The target was a Trafficking protein particle complex subunit from Rhabditida.

Target sequence: MAIFNFYLFNRDGTCVLYKEWKREKKAIMSMEQVVIQQVNSFETSQYKLNYLETPTGLKMVLNTDPNASGIPELMRSIYQAYVDGVIKNVLIESNAQSSNELFSNRLEQLIQKHPAF

Starting minibinder sequence: SKSLTPEDQRELNTIFTLFMVYQFPQNPDYVEEEKKSKKIDPEAFDKFVEEAFKELLKNPRFRELYDKNEGLRKEIKDKFVKRMLNALEMIIQ

A model of the two together, with the target as the first chain:
């Protein structure tokens, strides 16, 4: 299993969803080395932080083994699943719980079917 | 000024996000203890977040924003604390 966990943050920086599949290993990183404006990933010998910020300010973090492949494509698929859930919520006037559940279920499918899982 | 500029707010939100995601794996015993109990002990959290904020101040870009907005330092720290608590609550549920 090469996929550890996932965080979803809104544009205010509040965490609105967290999922964990495997316990993270301890990361060793100096805060002086974090390049904030250019971050698409950070990695250590133990794991890689994969980061995507959308035009609306939504922030997605997927932590994986550093050698996991196909993660940029997976991140885009996760974002598409989020967008699809928002569109479906608007079209059928579903509540926030129903929209969050739809996205969470699709997220599980994407992760569990991915070769890096 | 009495409030953060939109640009500074956006950058702080990104910095907090990245730092929080890295800070939890730096403290695995603390995080596992809270996950096991499914409750956040206020005294342990206060200690954790104070140490985390000291580490955050070592980041050059955060330090620059923090110093630039001297009149808002309490608000910036309070926002960090609130975000750390929220993220930890999501992790342990």
């Amino acid at each position: 299993m090469a996929i550890f966990n996932f965080y979803l943050f809104n544009r205010d920086g509040t965490c609105v969803l967290y999922k964990e599949w495997k316990r993270e290993k301890k990361a060793i990183m100096s805060m002086e080395q974090v390049v904030i404006q250019q971050v698409n990933s950070f990695e250590t010998s133990q794991y890689k932080l994969n980061y995507l910020e959308t035009p609306t300010g939504l922030k997605m973090v997927l932590n994986t083994d550093p050698n996991a492949s196909g993660i940029p494509e997976l991140m885009r698929s996760i974002y598409q699943a989020y967008v699809d859930g928002v569109i479906k919520n608007v079209l059928i006037e579903s509540n926030a719980q129903s929209s969050n559940e739809l996205f969470s279920n699709r997220l599980e499918q994407l992760i569990q079917k991915h070769p890096a899982f | 000024s009495k409030s953060l500029t939109p640009e500074d707010q956006r950058e702080l939100n990104t910095i907090f996000t990245l730092f929080m995601v890295y800070q939890f794996p730096q403290n695995p015993d603390y995080v596992e203890e809270e996950k096991k109990s499914k409750k956040i002990d206020p005294e342990a959290f206060d200690k954790f977040v104070e140490e985390a904020f000291k580490e955050l101040l070592k980041n050059p870009r955060f330090r620059e924003l923090y110093d630039k907005n001297e009149g808002l330092r309490k608000e910036i720290k309070d926002k960090f604390v609130k975000r750390m608590l929220n993220a930890l609550e999501m992790i342990i549920q």

All structures and binding outcomes described here were predicted by computation, not measured.

With the binder mutations T17V, K38G and I91P, predicted affinity fell sharply, and the starting design remained the incumbent. In helix 1, V17 kept threonine's contacts with target F9 and K59 and added G13. Loop position 38 had no steady contact either way. In helix 5, I91 had rested against target Y7 and Y18, which proline no longer reached. Proline also disrupts helices, making it the likeliest cause.

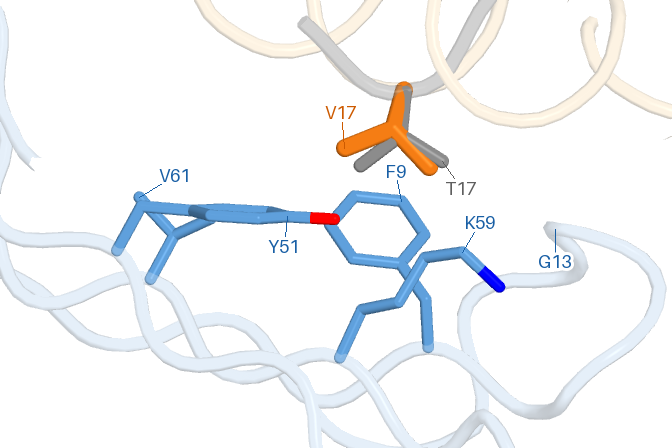
T17V near target F9, G13 and K59, with the old side chain gray, the new one orange and target residues blue. Dashes in these pictures mark polar contacts in a single prediction; a bond that most other predictions lack is treated as absent in the text.

For modelled binding, E11R, V21I and Y22R in helix 1 were inconsequential and were not kept. Position 11 went from grazing target Q37 to no steady contact. I21 stayed in the hydrophobic patch of target F9, L49 and V61 but lost Y7. Of tyrosine's partners, target M29, F42, Y47 and L49, R22 kept only F42, suggesting that the ring was dispensable.

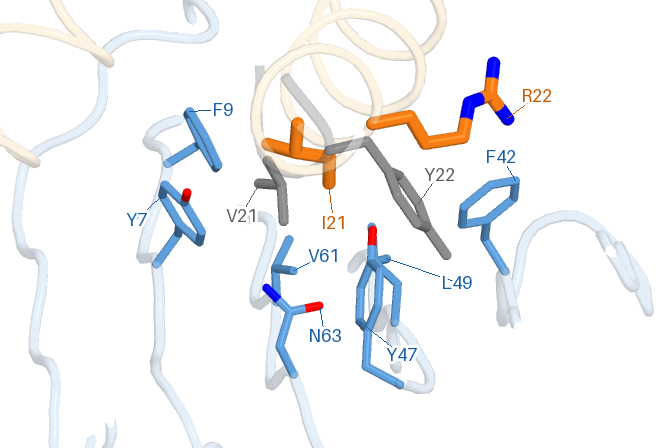
V21I and Y22R near target Y7, F9, F42, L49 and V61.

Once E11Q and P25W were introduced, the binder was predicted to bind as before, and the incumbent stood. Q11 made no steady contact. In helix 1, P25 had lain against target E24 and A27, whereas tryptophan spread over F42, Y47, K48 and L49. Binder N59 and P60 lost their contacts, possibly offsetting the added surface.

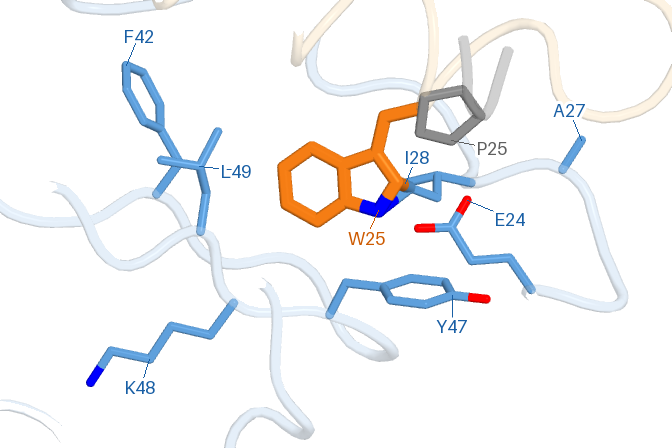
P25W near target E24, A27, F42, Y47 and L49.

With Y22V, P25D and N86S, expected affinity stayed put, so none was retained. V22 touched target M29, M31 and F42, and D25 hydrogen-bonded to target N5, Y7 and N63. In helix 5, the shorter S86 gave up asparagine's hydrogen bond to the target C15 backbone. Gains and losses may have cancelled.

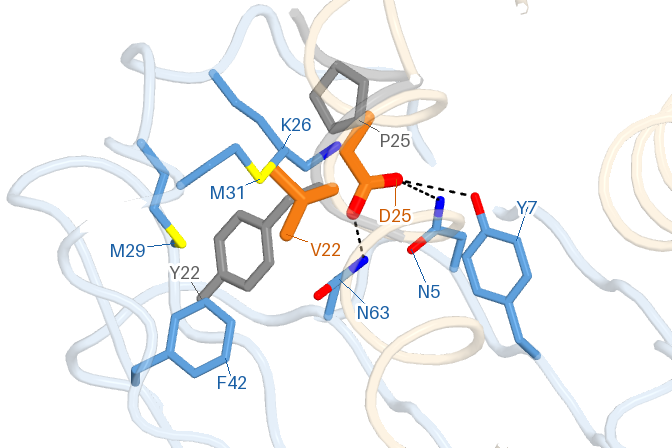
Y22V and P25D near target N5, Y7, M31, F42 and N63.

The next step, Y22Q with P25M, was predicted to benefit binding and became the incumbent. Q22 retained only target F42. M25 kept target E24 and traded A27 for Y47 and N63. A flexible, nonpolar methionine plausibly suited the face of Y47, and removing proline may have helped the helix, but neither mutation was tested alone.

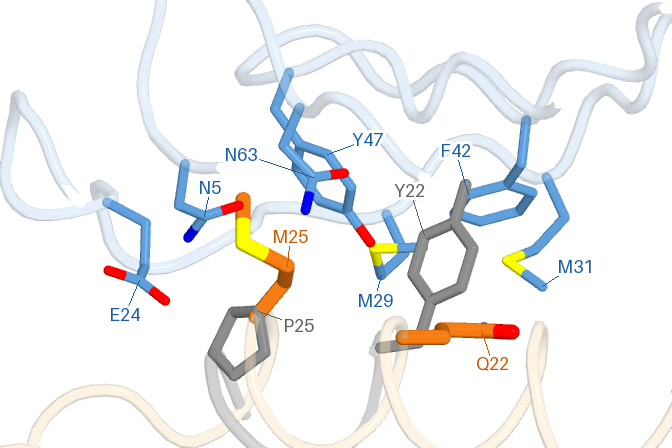
Y22Q and P25M near target E24, F42, Y47 and N63.

Carrying T14K, P28A and K35R, the binder was expected to hold the target about as tightly, and the incumbent stayed. In helix 1, K14 remained against target Y51 but exchanged a hydrogen bond to E53 for one to the V39 backbone. In helix 2, A28 touched target E24 in place of K25 and K26. R35 preserved the salt bridge to target E20 and hydrogen-bonded to Y18, though it sat near the like-charged R23.

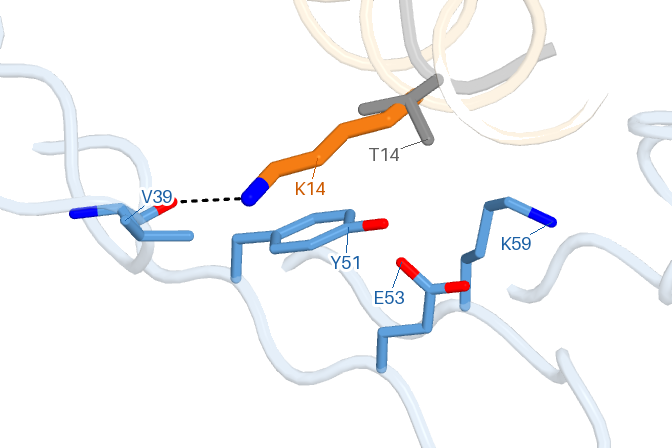
T14K near target V39, Y51 and E53.

After R10Y, F24R and M25W, all in helix 1, computed affinity dropped steeply and the variant was discarded. Y10 hydrogen-bonded to target E53, which arginine had only brushed, and W25 added target L49. R24 swapped phenylalanine's packing against target Y7 for salt bridges to E20 and E24. The binder shifted, and its N13 and T14 lost hydrogen bonds. Since W25 had been tolerated earlier, losing the F24 ring was a plausible cause.

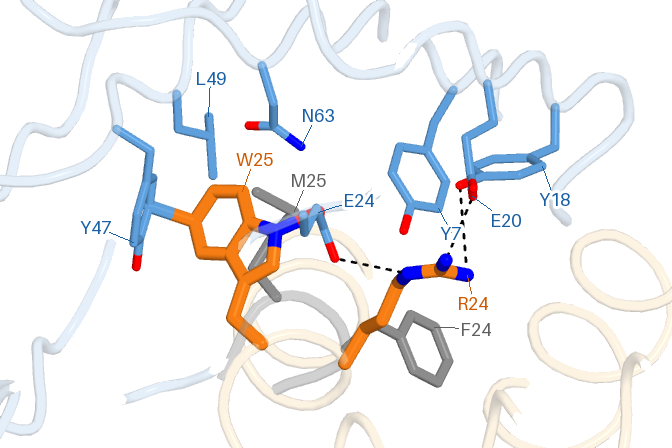
M25W and F24R near target Y7, E20, E24, Y47 and L49.

For predicted binding, T17I, M25E and E32Q made little difference and were left behind. I17 touched target F9 and K59, as threonine had. E25 kept target Y47 and N63, hydrogen-bonded to N5 and formed a salt bridge with R23. That may have compensated for helix 2, where Q32 lost its own bridge to target R23.

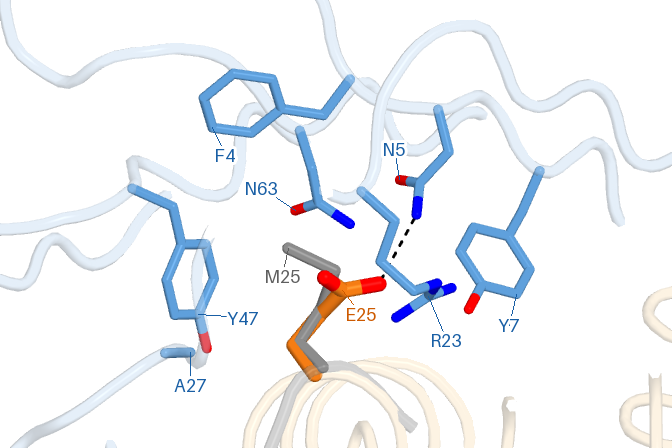
M25E near target N5, R23, Y47 and N63.

Once T17F, M20S and F24L were placed in helix 1, the binder was modelled to bind far more loosely, leaving the incumbent in place. The bulky F17 added target Y51, while binder V21 lost target V61, perhaps through crowding. S20 lost methionine's contact with target F9, and L24 only skimmed target Y7. Any of these could have weakened the hydrophobic center.

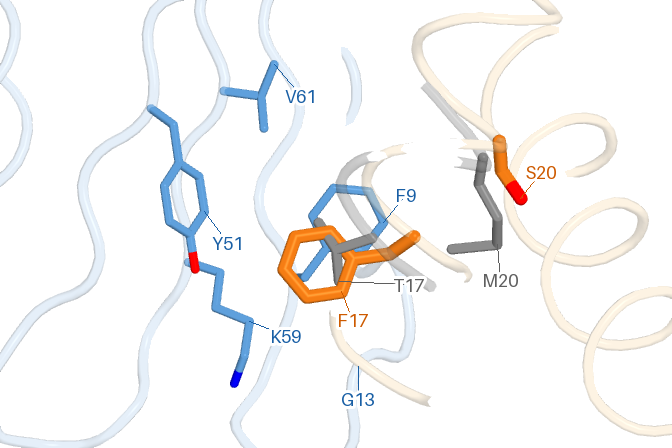
T17F and M20S near target F9, Y51, K59 and V61.

With T17V, Q26A and R83N, predicted affinity increased, giving a new incumbent. V17 again added target G13, replacing a hydroxyl with a methyl beside F9. In helix 1, A26 settled against target M31, where glutamine had made only glancing contacts nearby. In helix 5, N83 lost target G13 but kept the hydrogen bond to the D12 backbone, which binder K79 now also bonded. The credit could not be divided, but V17 now looked an unlikely cause of the first step's decline.

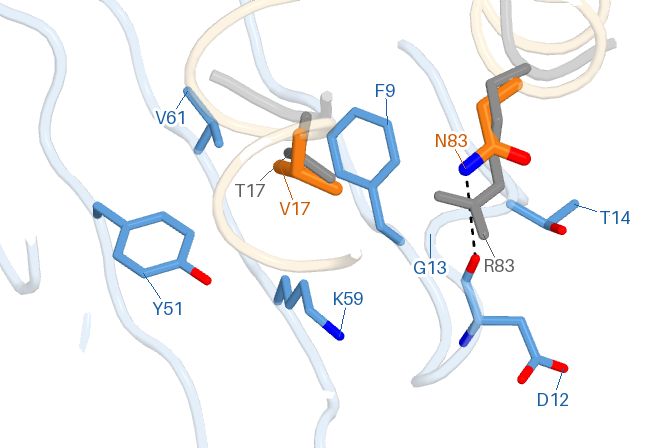
T17V and R83N near target F9, D12, G13 and K59.

For binding, M20V and Q22R were computed to be neutral and were not adopted. V20 lost target F9, and R22 kept target F42 but not V34. Methionine's contact with F9 therefore seemed nonessential, shifting suspicion for the earlier triple mutation toward F17 or L24.

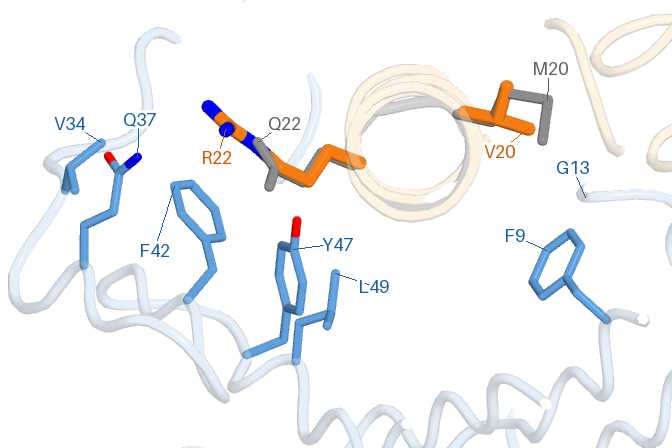
Q22R and M20V near target F9, V34 and F42.

Given M25I and N59D, the binder was predicted to bind much as before, so the incumbent held. I25 kept target Y47 but lost N63. In a loop, D59 lost asparagine's hydrogen bond to the target I36 backbone and most of its packing there. These contacts appeared to contribute little.

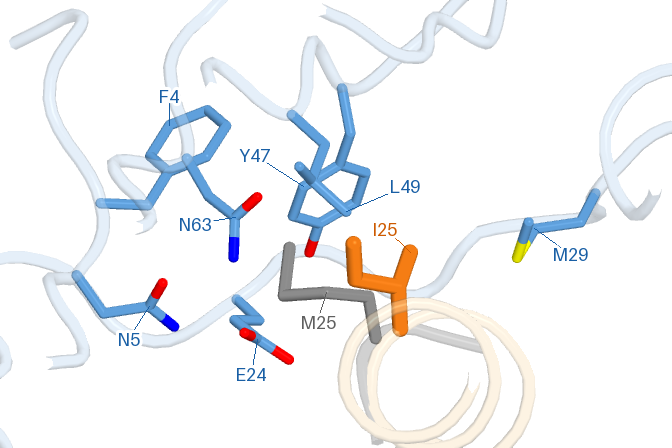
M25I near target Y47 and N63.

With T14D, V21M and K35G, expected affinity decreased greatly, and all were dropped. D14 formed a salt bridge with target K59 but put a negative charge beside E53, threonine's former hydrogen-bond partner. M21 touched the same target residues as valine. G35 lost the bridge to target E20, and binder E32 lost its bridge to R23. Repulsion, a longer side chain at 21 or glycine loosening helix 2 could each have contributed.

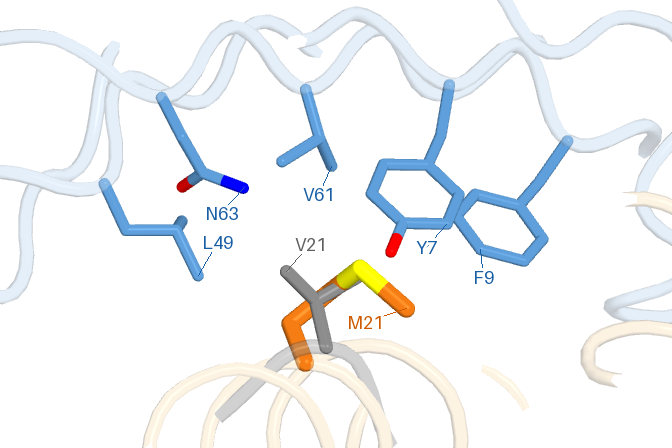
V21M near target Y7, F9, L49 and V61.

For modelled binding, K35R with I91H was of little consequence and was not carried forward. R35 reproduced lysine's bridge to target E20. Unlike the earlier proline, H91 still lay against target Y7 and Y18, and it added a hydrogen bond to Y7. A polar ring could apparently stand in for isoleucine here.

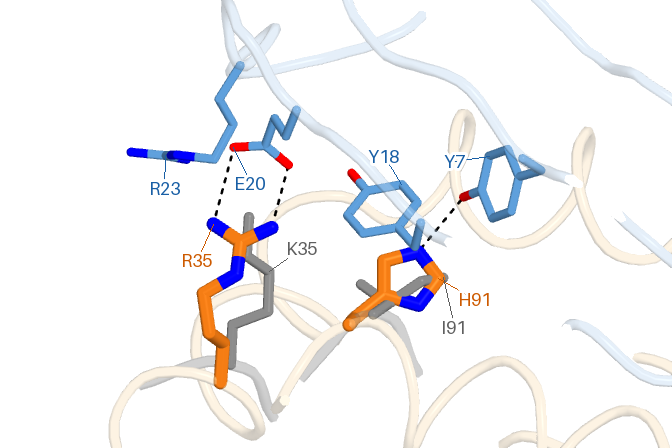
I91H and K35R near target Y7, Y18, E20 and R23.

Once P28F, E32F and K58R were made, the binder's predicted grip was about the same, and the incumbent remained. F28 lay against target R23, E24 and K26, in a region proline had only grazed. F32 gave up the salt bridge to target R23, again without evident net cost. Position 58, in helix 3, had no steady contact before or after.

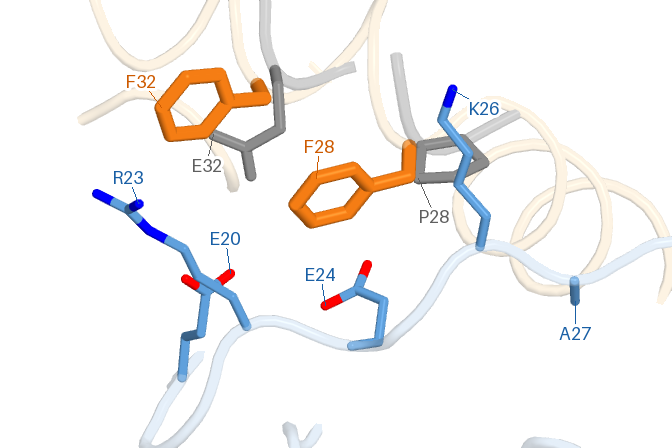
P28F and E32F near target R23, E24 and K26.

With V17I and N83E, computed affinity held level, and neither was kept. I17, branched like valine, retained target F9, G13 and K59. E83 hydrogen-bonded to target T14 instead of the D12 backbone. Binder T14 lost its hydrogen bond to target E53, which suggested that this bond was expendable.

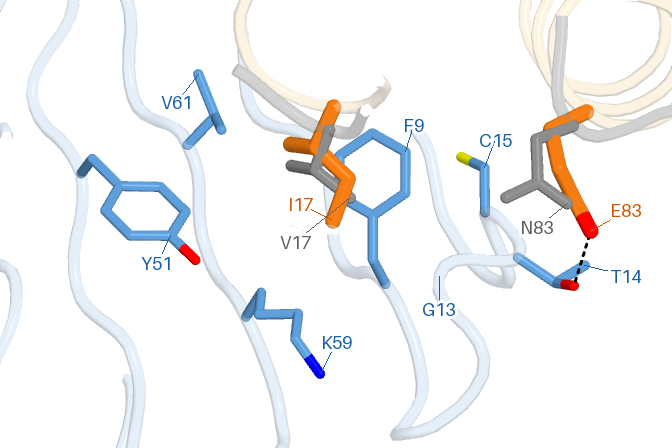
V17I and N83E near target F9, G13, T14 and K59.

For binding, V17G, M25R and K58V were predicted to be very harmful and were rejected. G17 left target F9 nearly uncovered and lost G13 and K59. R25 kept target Y47, lost N63, and gained a salt bridge to E24 and a backbone hydrogen bond to A27. V58 made no steady contact. Position 25 had accepted varied side chains, so the gap and helix flexibility from glycine were the likelier explanation.

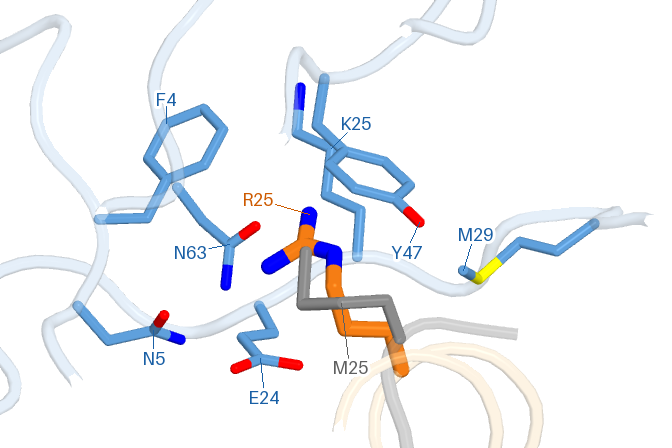
M25R near target E24, Y47 and N63.

The best design overall carried T17V, Y22Q, P25M, Q26A and R83N. It was predicted to bind far better than the start, with a confidently modelled interface.

Final sequence: SKSLTPEDQRELNTIFVLFMVQQFMANPDYVEEEKKSKKIDPEAFDKFVEEAFKELLKNPRFRELYDKNEGLRKEIKDKFVKNMLNALEMIIQ

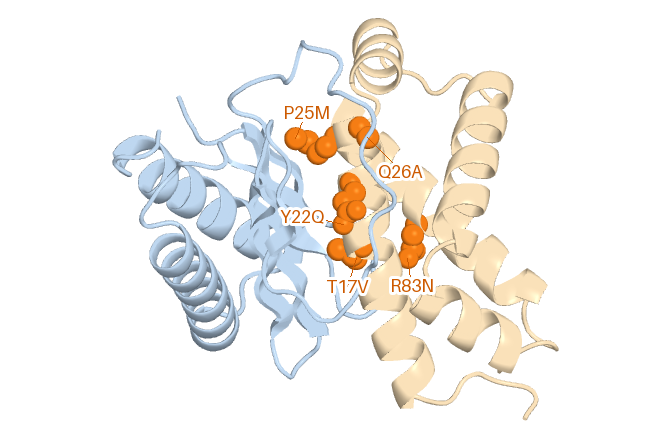
The final complex, with the target pale blue, the binder pale orange and side chains that differ from the start as orange spheres.

The predictions favored an interface carried by binder helix 1 on the target's hydrophobic strands. They preferred modest branched side chains, valine or isoleucine, at 17 against target F9 and at 21 against F9, L49 and V61, with phenylalanine at 24 against Y7. Nonpolar L18 and F19 covered target I36. Glutamine at 22 with methionine at 25 did best near target F42 and Y47, although both positions were permissive, and alanine at 26 fitted against M31.

Around this center, the models favored a positive residue at binder 35 for target E20, hydrogen bonds from helix 5 to the target D12 and C15 backbones, and isoleucine or histidine at 91 against target Y7 and Y18. Features to avoid, each seen only alongside other mutations, were glycine at 17 or 35, proline at 91, phenylalanine at 17, methionine at 21, loss of the ring at 24 and a negative charge at 14 beside target E53. Extra salt bridges and larger side chains at the rim brought no evident predicted gain.